# Side-chain swaps in a minibinder against a HicB-like antitoxin

Our target was a HicB-like antitoxin protein, or possibly one domain of it: MKKKRQFTVIIEEGEDGYLIGTALELKGCHTQGKTVEELLKNIREAIELYLEVEGVEGEEEPYIKEIVGIQKVAV

We began with this 94-residue minibinder: MSEREERRIRRRLSFARRLRRLLRFNNALLKAKPPEEQDPELSALIDAQFDVFEDAFEELERLVESGASPAIVKAQFRAVLRAAKRYFKLVELQ

Folding the sequences together gives this model.
Amino acid sequence: MKKKRQFTVIIEEGEDGYLIGTALELKGCHTQGKTVEELLKNIREAIELYLEVEGVEGEEEPYIKEIVGIQKVAV
Amino acid sequence: MSEREERRIRRRLSFARRLRRLLRFNNALLKAKPPEEQDPELSALIDAQFDVFEDAFEELERLVESGASPAIVKAQFRAVLRAAKRYFKLVELQ
Repeated sequence: MKKKRQFTVIIEEGEDGYLIGTALELKGCHTQGKTVEELLKNIREAIELYLEVEGVEGEEEPYIKEIVGIQKVAV
Repeated sequence: MSEREERRIRRRLSFARRLRRLLRFNNALLKAKPPEEQDPELSALIDAQFDVFEDAFEELERLVESGASPAIVKAQFRAVLRAAKRYFKLVELQ
């Protein structure tokens, strides 16, 4: 049975309309986007990059099966 | 050099470039924080490690552009990954 790797994404809105996404479980994993759709694409890529860096001596590239938890912060 | 090996070199370079963008954005966010909210010694270590990563990345680009062997490119790619890993380890201490 394959385990699904799930991440919590925190989405915050900045002053100029940019959204900043943070993967809660991965410190320093931030990205930006102008729309929620763009941000989710970018944070998925950022998570994959981050995990690959952590597993340099590890196995095959980890797969991100789900992104869970979108939280907007009203500014 | 085989087509498969050339594709691997291109994939590694593409990955490293995207990784650089990730680190640069993280570094910009850290520098935007008020200095009084940051540990100056840790901040200096993070800045130094960011420079180590940038140097390793630039060397990777140079090796690929100069046509270095796949083994040499792979070794430098791993050095880039190790430098990024150390950067994030320091960031975790914030």

The binder's first and third helices faced a target helix carrying Leu49, Tyr50, Glu52 and Val53, along with a neighbouring loop and strand from Lys27 to Gln32. Beyond that target helix ran a long, glutamate-rich loop.

Binding was never measured, so every structure and outcome here was computed. At each step, a script made swaps in the best design so far, which I'll call the template.

## Step 1: F25A, F88Y and E92Y

These three swaps were predicted to weaken binding. Binder Phe25 had covered target residues His30 to Gln32, while Phe88 met target Gly28 and Tyr50, and Glu92 met target Lys27. The variant could not be placed reliably. Losing the ring over the strand may have hurt, but so may either tyrosine.

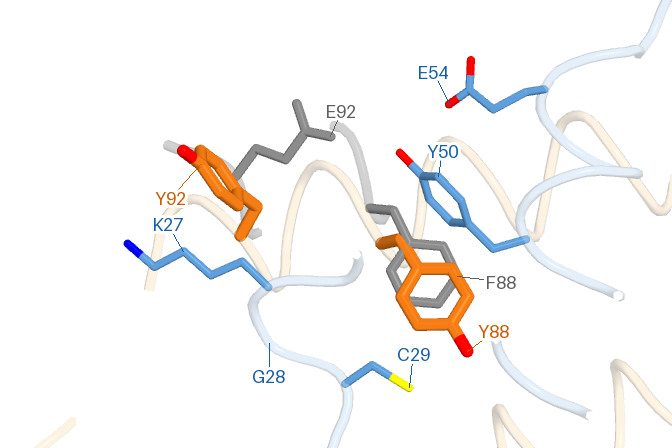
F88Y and E92Y near target Lys27, Tyr50 and Glu54, with old side chains gray, new ones orange and target residues blue. Each close-up shows one of several predicted models, with close polar atoms joined by dashes; the text goes by what most predictions agree on, which may be fewer bonds.

## Step 2: E92Q and Q94A

Predicted binding was essentially unchanged by this pair. Binder Gln92 removed a negative charge near target Glu54 and hydrogen-bonded to target Tyr50, while Ala94 gave up a faint contact with target Lys27. The effects may have cancelled, or both been small. The starting design remained the template.

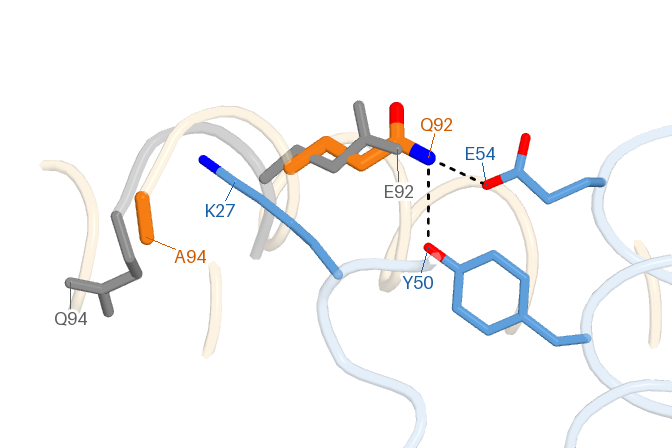
E92Q and Q94A beside target Lys27, Tyr50 and Glu54.

## Step 3: R18M, L19V and F25Y

This variant was predicted to bind worse. Methionine could not keep binder Arg18's salt bridge to target Glu45, valine shortened the side chain facing target Val53, and tyrosine added a hydroxyl by the target strand. With no dependable pose, I couldn't single out a cause.

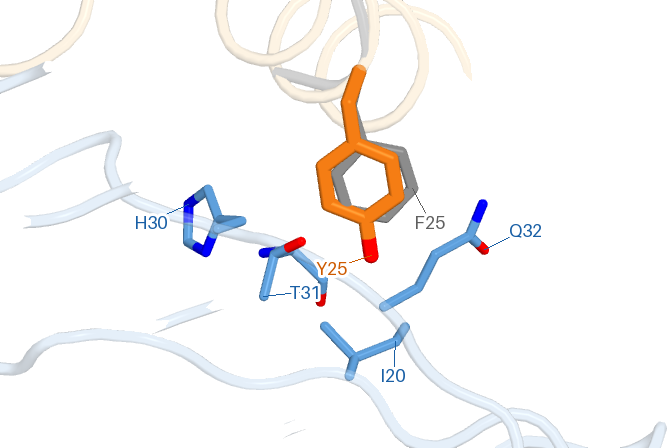
F25Y laid onto the template's pose, by target His30, Thr31 and Gln32.

## Step 4: F15L, L19Q and K85F

Here predicted affinity was lower, and the binder's placement was uncertain. Binder Phe15 had rested on target Leu49 and Glu52, while Leu19 and Lys85 both touched target Val53. A polar glutamine against that valine was one plausible liability.

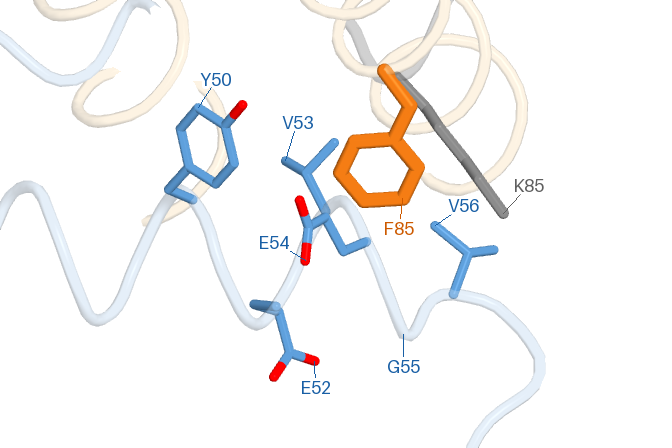
K85F overlaid on the template's pose, near target Val53 and Glu54.

## Step 5: F15Y, L22F and R78M

Predicted binding was improved, and this trio entered the template. Binder Leu22 had only grazed the target, whereas Phe22 settled against target Cys29, Ala46 and Tyr50, apparently filling a hydrophobic hollow. Binder Tyr15 kept target Leu49, reached Ile64 and hydrogen-bonded to Glu52. Binder Met78 lay along target Glu59 to Glu61, whereas arginine had merely brushed Glu57.

Elsewhere, binder Arg12 gained a salt bridge to target Glu61 and binder Asn26 bonded to the backbone of target His30, while a few older contacts fell away. No swap could claim the gain alone.

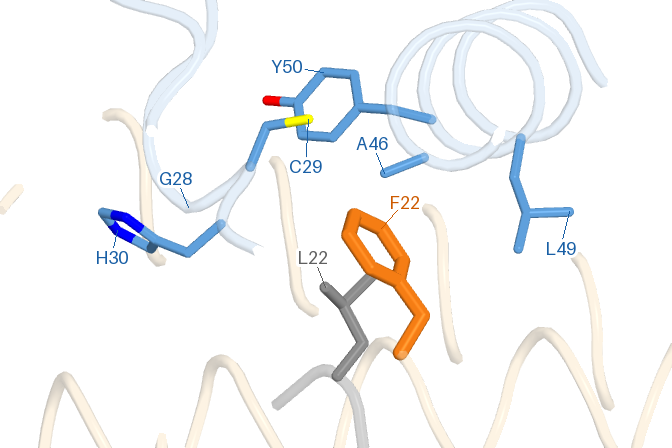
L22F among target Cys29, Ala46, Leu49 and Tyr50.

## Step 6: Y15M, L19H and V91I

The predicted effect was strongly negative, and no reliable pose emerged. Methionine lacked the hydroxyl that binder Tyr15 had offered target Glu52, and histidine put a polar ring where leucine had met target Val53. Binder Val91 had only skimmed target Lys27 and Gly28, making the first two swaps likelier suspects.

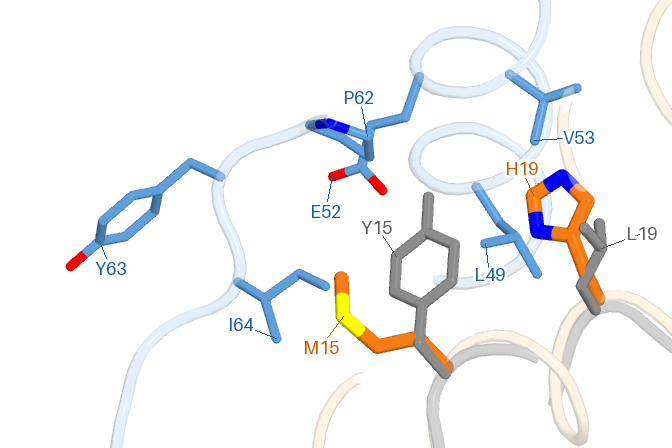
Y15M and L19H on the template's pose, near target Leu49, Glu52 and Val53.

## Step 7: M78F and A84E

Predicted affinity was far lower with these two, and the complex was poorly defined. A rigid ring may have followed target Glu59 to Glu61 less easily than binder Met78 had. Binder Glu84, replacing an alanine close to target Val53, also brought negative charge toward an acidic surface.

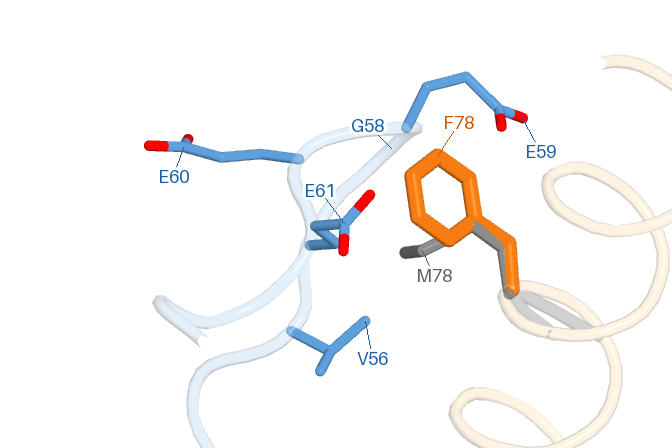
M78F on the template's pose, alongside target Glu59, Glu60 and Glu61.

## Step 8: R11G and E92Q

This pair was predicted to bind far better, and both swaps were carried forward. Binder Glu92 had hydrogen-bonded to target Tyr50 while sitting near the like charge of target Glu54. Glutamine bonded to both, plausibly turning repulsion into attraction, and the backbone of binder Gln94 gained a bond to target Lys27.

Binder Gly11, meanwhile, surrendered most of arginine's contact with target Ile64 and Glu66. Glutamine offered the clearer explanation, but it was never tested alone, and remember that it brought no net gain alongside Q94A in the earlier template.

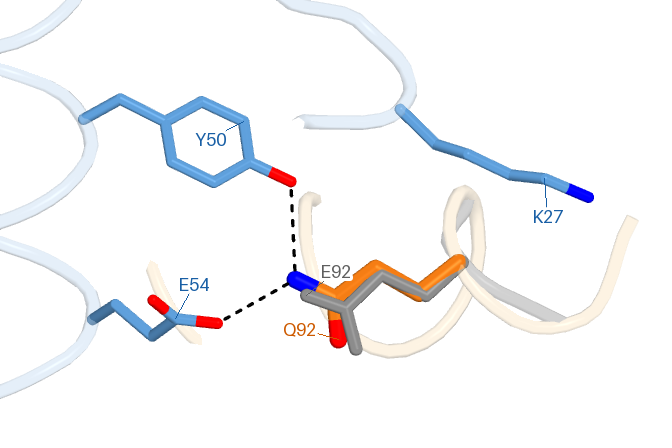
E92Q with target Lys27, Tyr50 and Glu54.

## Step 9: F77A

This single swap sharply reduced predicted binding. Binder Phe77 had leaned on target Glu61 and Ile64, and alanine made no lasting contact. Other interactions vanished too, including binder Arg8's salt bridge to target Glu61, suggesting that the ring helped position the target's loop.

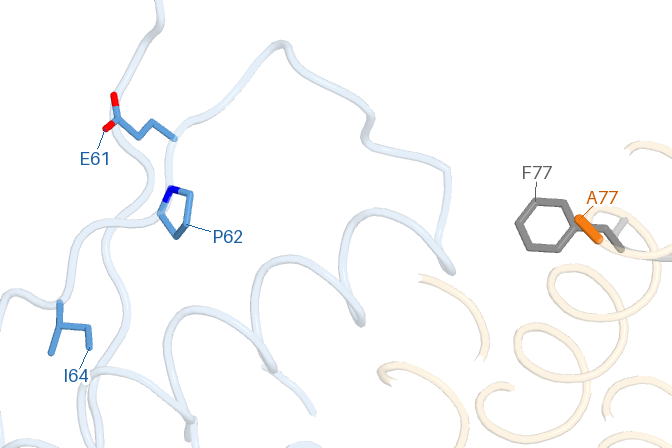
F77A facing target Glu61, Pro62 and Ile64.

## Step 10: N26D

The aspartate variant was predicted to bind far worse, with no trustworthy pose. Binder Asn26 had hydrogen-bonded to the backbone of target His30. Aspartate has nearly the same shape, but it is charged and cannot donate a hydrogen bond, so the amide's chemistry probably mattered.

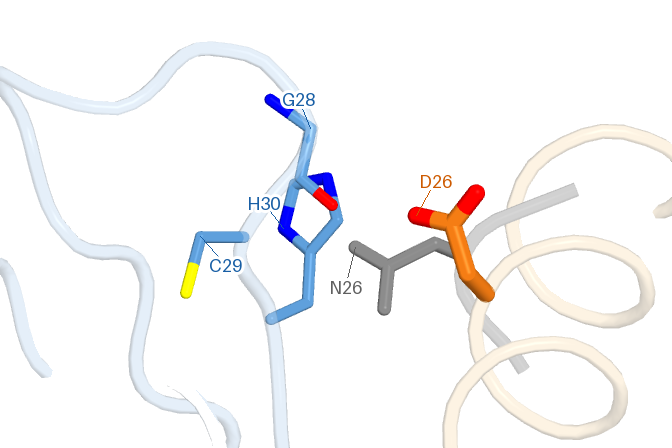
N26D next to target Gly28, Cys29 and His30.

## Step 11: R8M, L19Y and Q92Y

Together these were predicted to weaken binding greatly. Binder Arg8 had paired with target Glu61, Leu19 had nestled against target Leu49 and Val53, and Gln92 had bridged target Tyr50 and Glu54. Lost charge or crowding by the tyrosines could have been responsible, but the pose was too uncertain to tell.

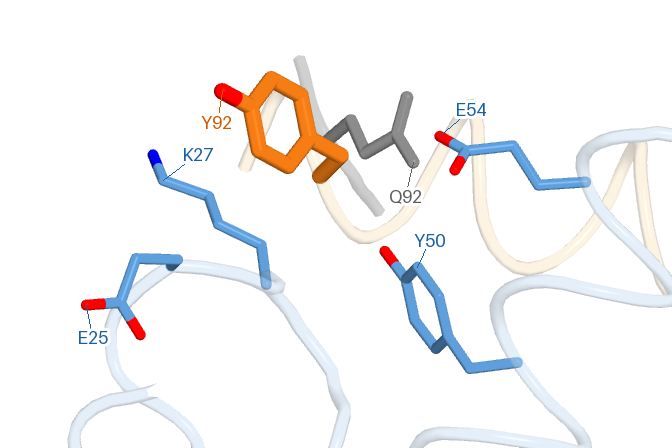
Q92Y superimposed on the template's pose, near target Lys27, Tyr50 and Glu54.

## Step 12: Q94M

The predicted effect was about neutral, and the template stayed. Binder residue 94 bonded to target Lys27 through its own backbone both before and after, which probably explained why the side chain mattered little.

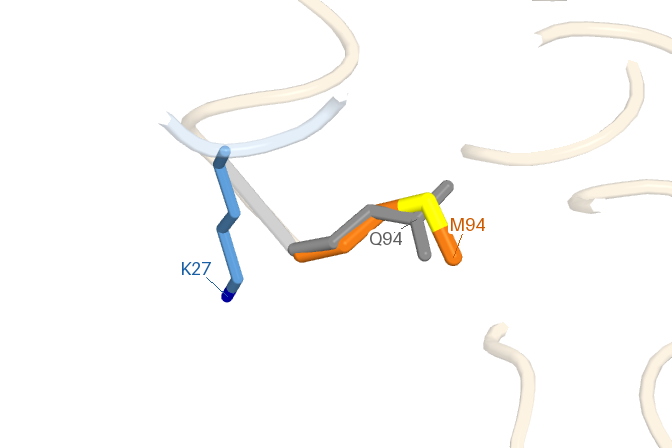
Q94M beside target Lys27.

## Step 13: M78H and F88Y

Predicted binding was greatly reduced. Locally, little looked amiss: binder His78 hydrogen-bonded to target Glu61, and Tyr88 stayed on target Tyr50. However, binder Arg8 and Arg82 lost their salt bridges to target Glu61 and Glu59, and binder Leu81 left target Pro62. Those losses along the loop seemingly outweighed a new bridge from binder Arg18 to target Glu45.

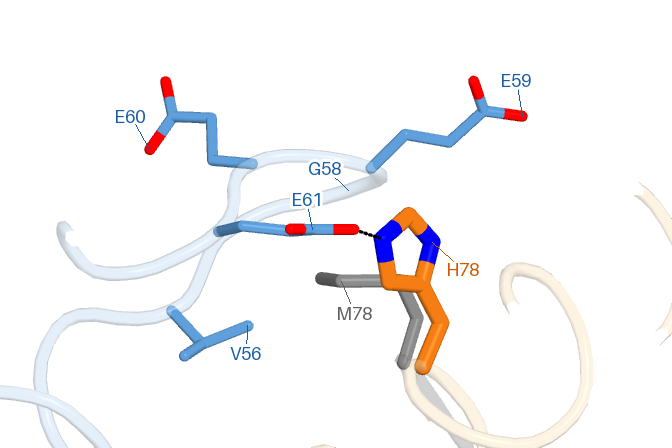
M78H against target Glu59, Glu60 and Glu61.

## Step 14: K85W

Tryptophan gave a much lower predicted affinity and no convincing placement. Binder Lys85 had hydrogen-bonded to the backbone of target Glu54 and Val56 and formed a salt bridge with Glu57. A bulky, neutral ring presumably could not replace that charged amine at the end of the target helix.

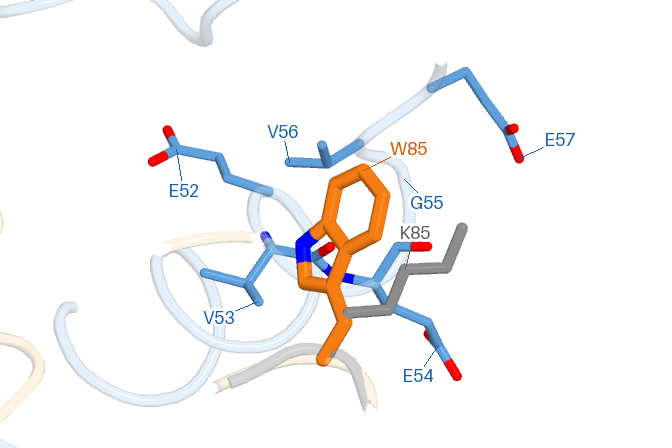
K85W on the template's pose, by target Glu54, Val56 and Glu57.

## Step 15: F88L

This swap was predicted to strengthen binding, and it joined the template. Binder Phe88 had contacted target Tyr50, whereas leucine touched both Tyr50 and Val53. The smaller, branched side chain seemed to fit that face of the helix more closely than a flat ring.

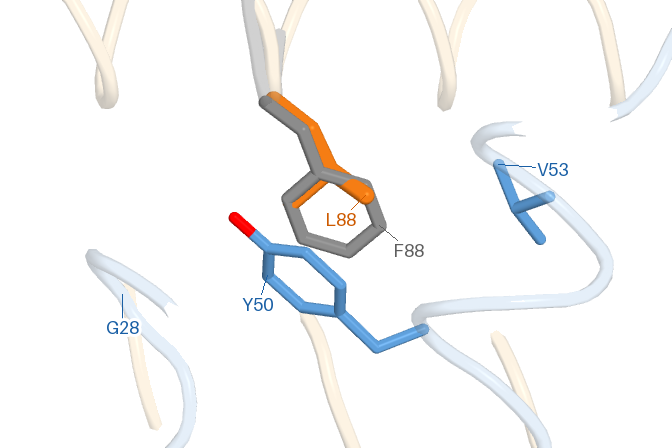
F88L with target Gly28, Tyr50 and Val53.

## Step 16: L81D

The predicted effect here was severely negative, leaving the binder without a credible pose. Binder Leu81 had sat against target Val56 and Pro62. Aspartate likely sacrificed that hydrophobic contact while adding negative charge among the target's glutamates.

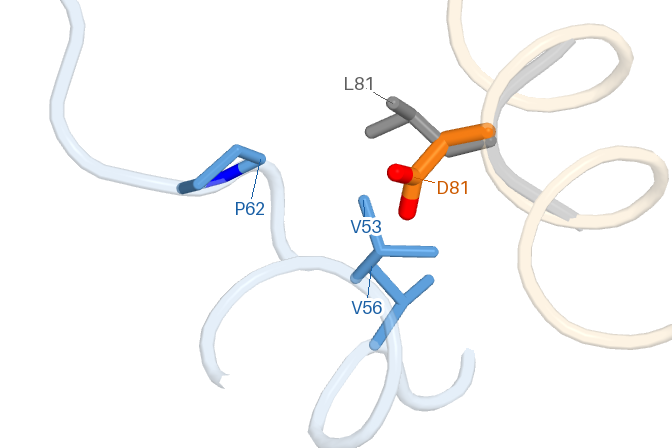
L81D laid onto the template's pose, near target Val53, Val56 and Pro62.

## Step 17: G11R and N27H

Predicted affinity hardly moved, so neither swap was kept. Restored binder Arg11 touched target Ile64 and formed a salt bridge with Glu66, while binder residue 27 made no consistent contact in either form. The added contacts did not explain this flat result, which hinted that glycine had contributed little in step 8.

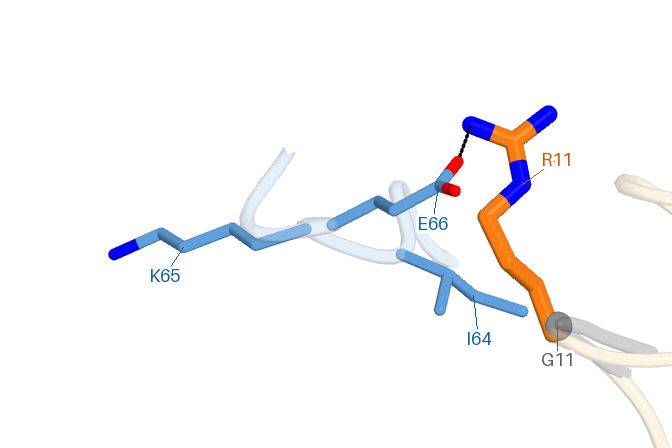
G11R near target Ile64, Lys65 and Glu66.

## Step 18: L19M, F22V and L88P

This combination was predicted to bind far worse, and its pose was unresolved. Valine probably underfilled binder Phe22's space among target Cys29, Ala46, Leu49 and Tyr50. Proline risked distorting the binder helix opposite target Tyr50 and Val53, and any effect of methionine near target Leu49 could not be separated out.

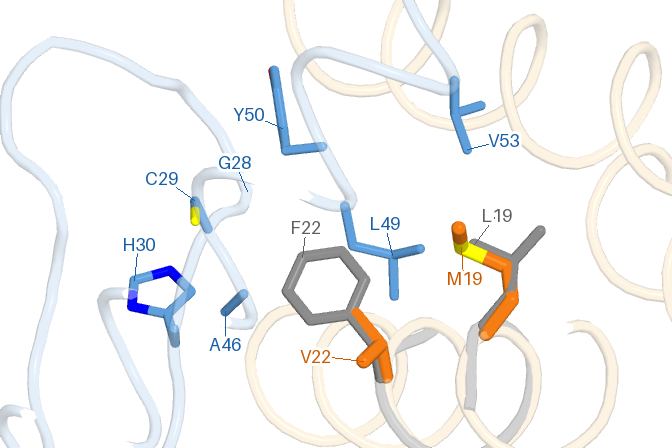
F22V and L19M on the template's pose, among target Cys29, Ala46, Leu49, Tyr50 and Val53.

## The final design and what the target wanted

The best design was the template from step 15, carrying R11G, F15Y, L22F, R78M, F88L and E92Q. It was predicted to bind far better than the start.

Its sequence was: MSEREERRIRGRLSYARRLRRFLRFNNALLKAKPPEEQDPELSALIDAQFDVFEDAFEELERLVESGASPAIVKAQFMAVLRAAKRYLKLVQLQ

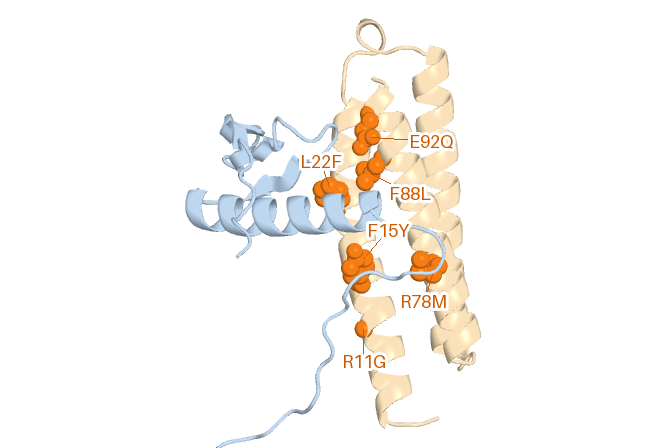
The final complex, with the target pale blue, the binder pale orange and side chains that differ from the start as orange spheres.

So what did the predictions favor? At the centre, they favored hydrophobic side chains on the target helix: a ring at binder position 22 and leucines at 19 and 88, with Tyr15 bonding to target Glu52. Binder Phe77, Met78 and Leu81 held the long loop, while Phe25 and Leu29 covered the strand around target His30.

Around that core, they favored positive charge facing the target's glutamates, supplied by binder Arg8, Arg12, Arg82 and Lys85. Neutral amides suited binder position 26, against the backbone of target His30, and position 92, between target Tyr50 and Glu54. Binder positions 11 and 94 appeared tolerant.

The clearest things to avoid, each predicted from a single swap, were aspartate at binder position 26 or 81, stripping the ring from Phe77, and trading Lys85 for a bulky aromatic. Every variant that replaced binder Leu19 was also predicted to bind worse, though always with other swaps present. Overall, the predictions favored a closely fitted hydrophobic core, edged with amides and positive charges.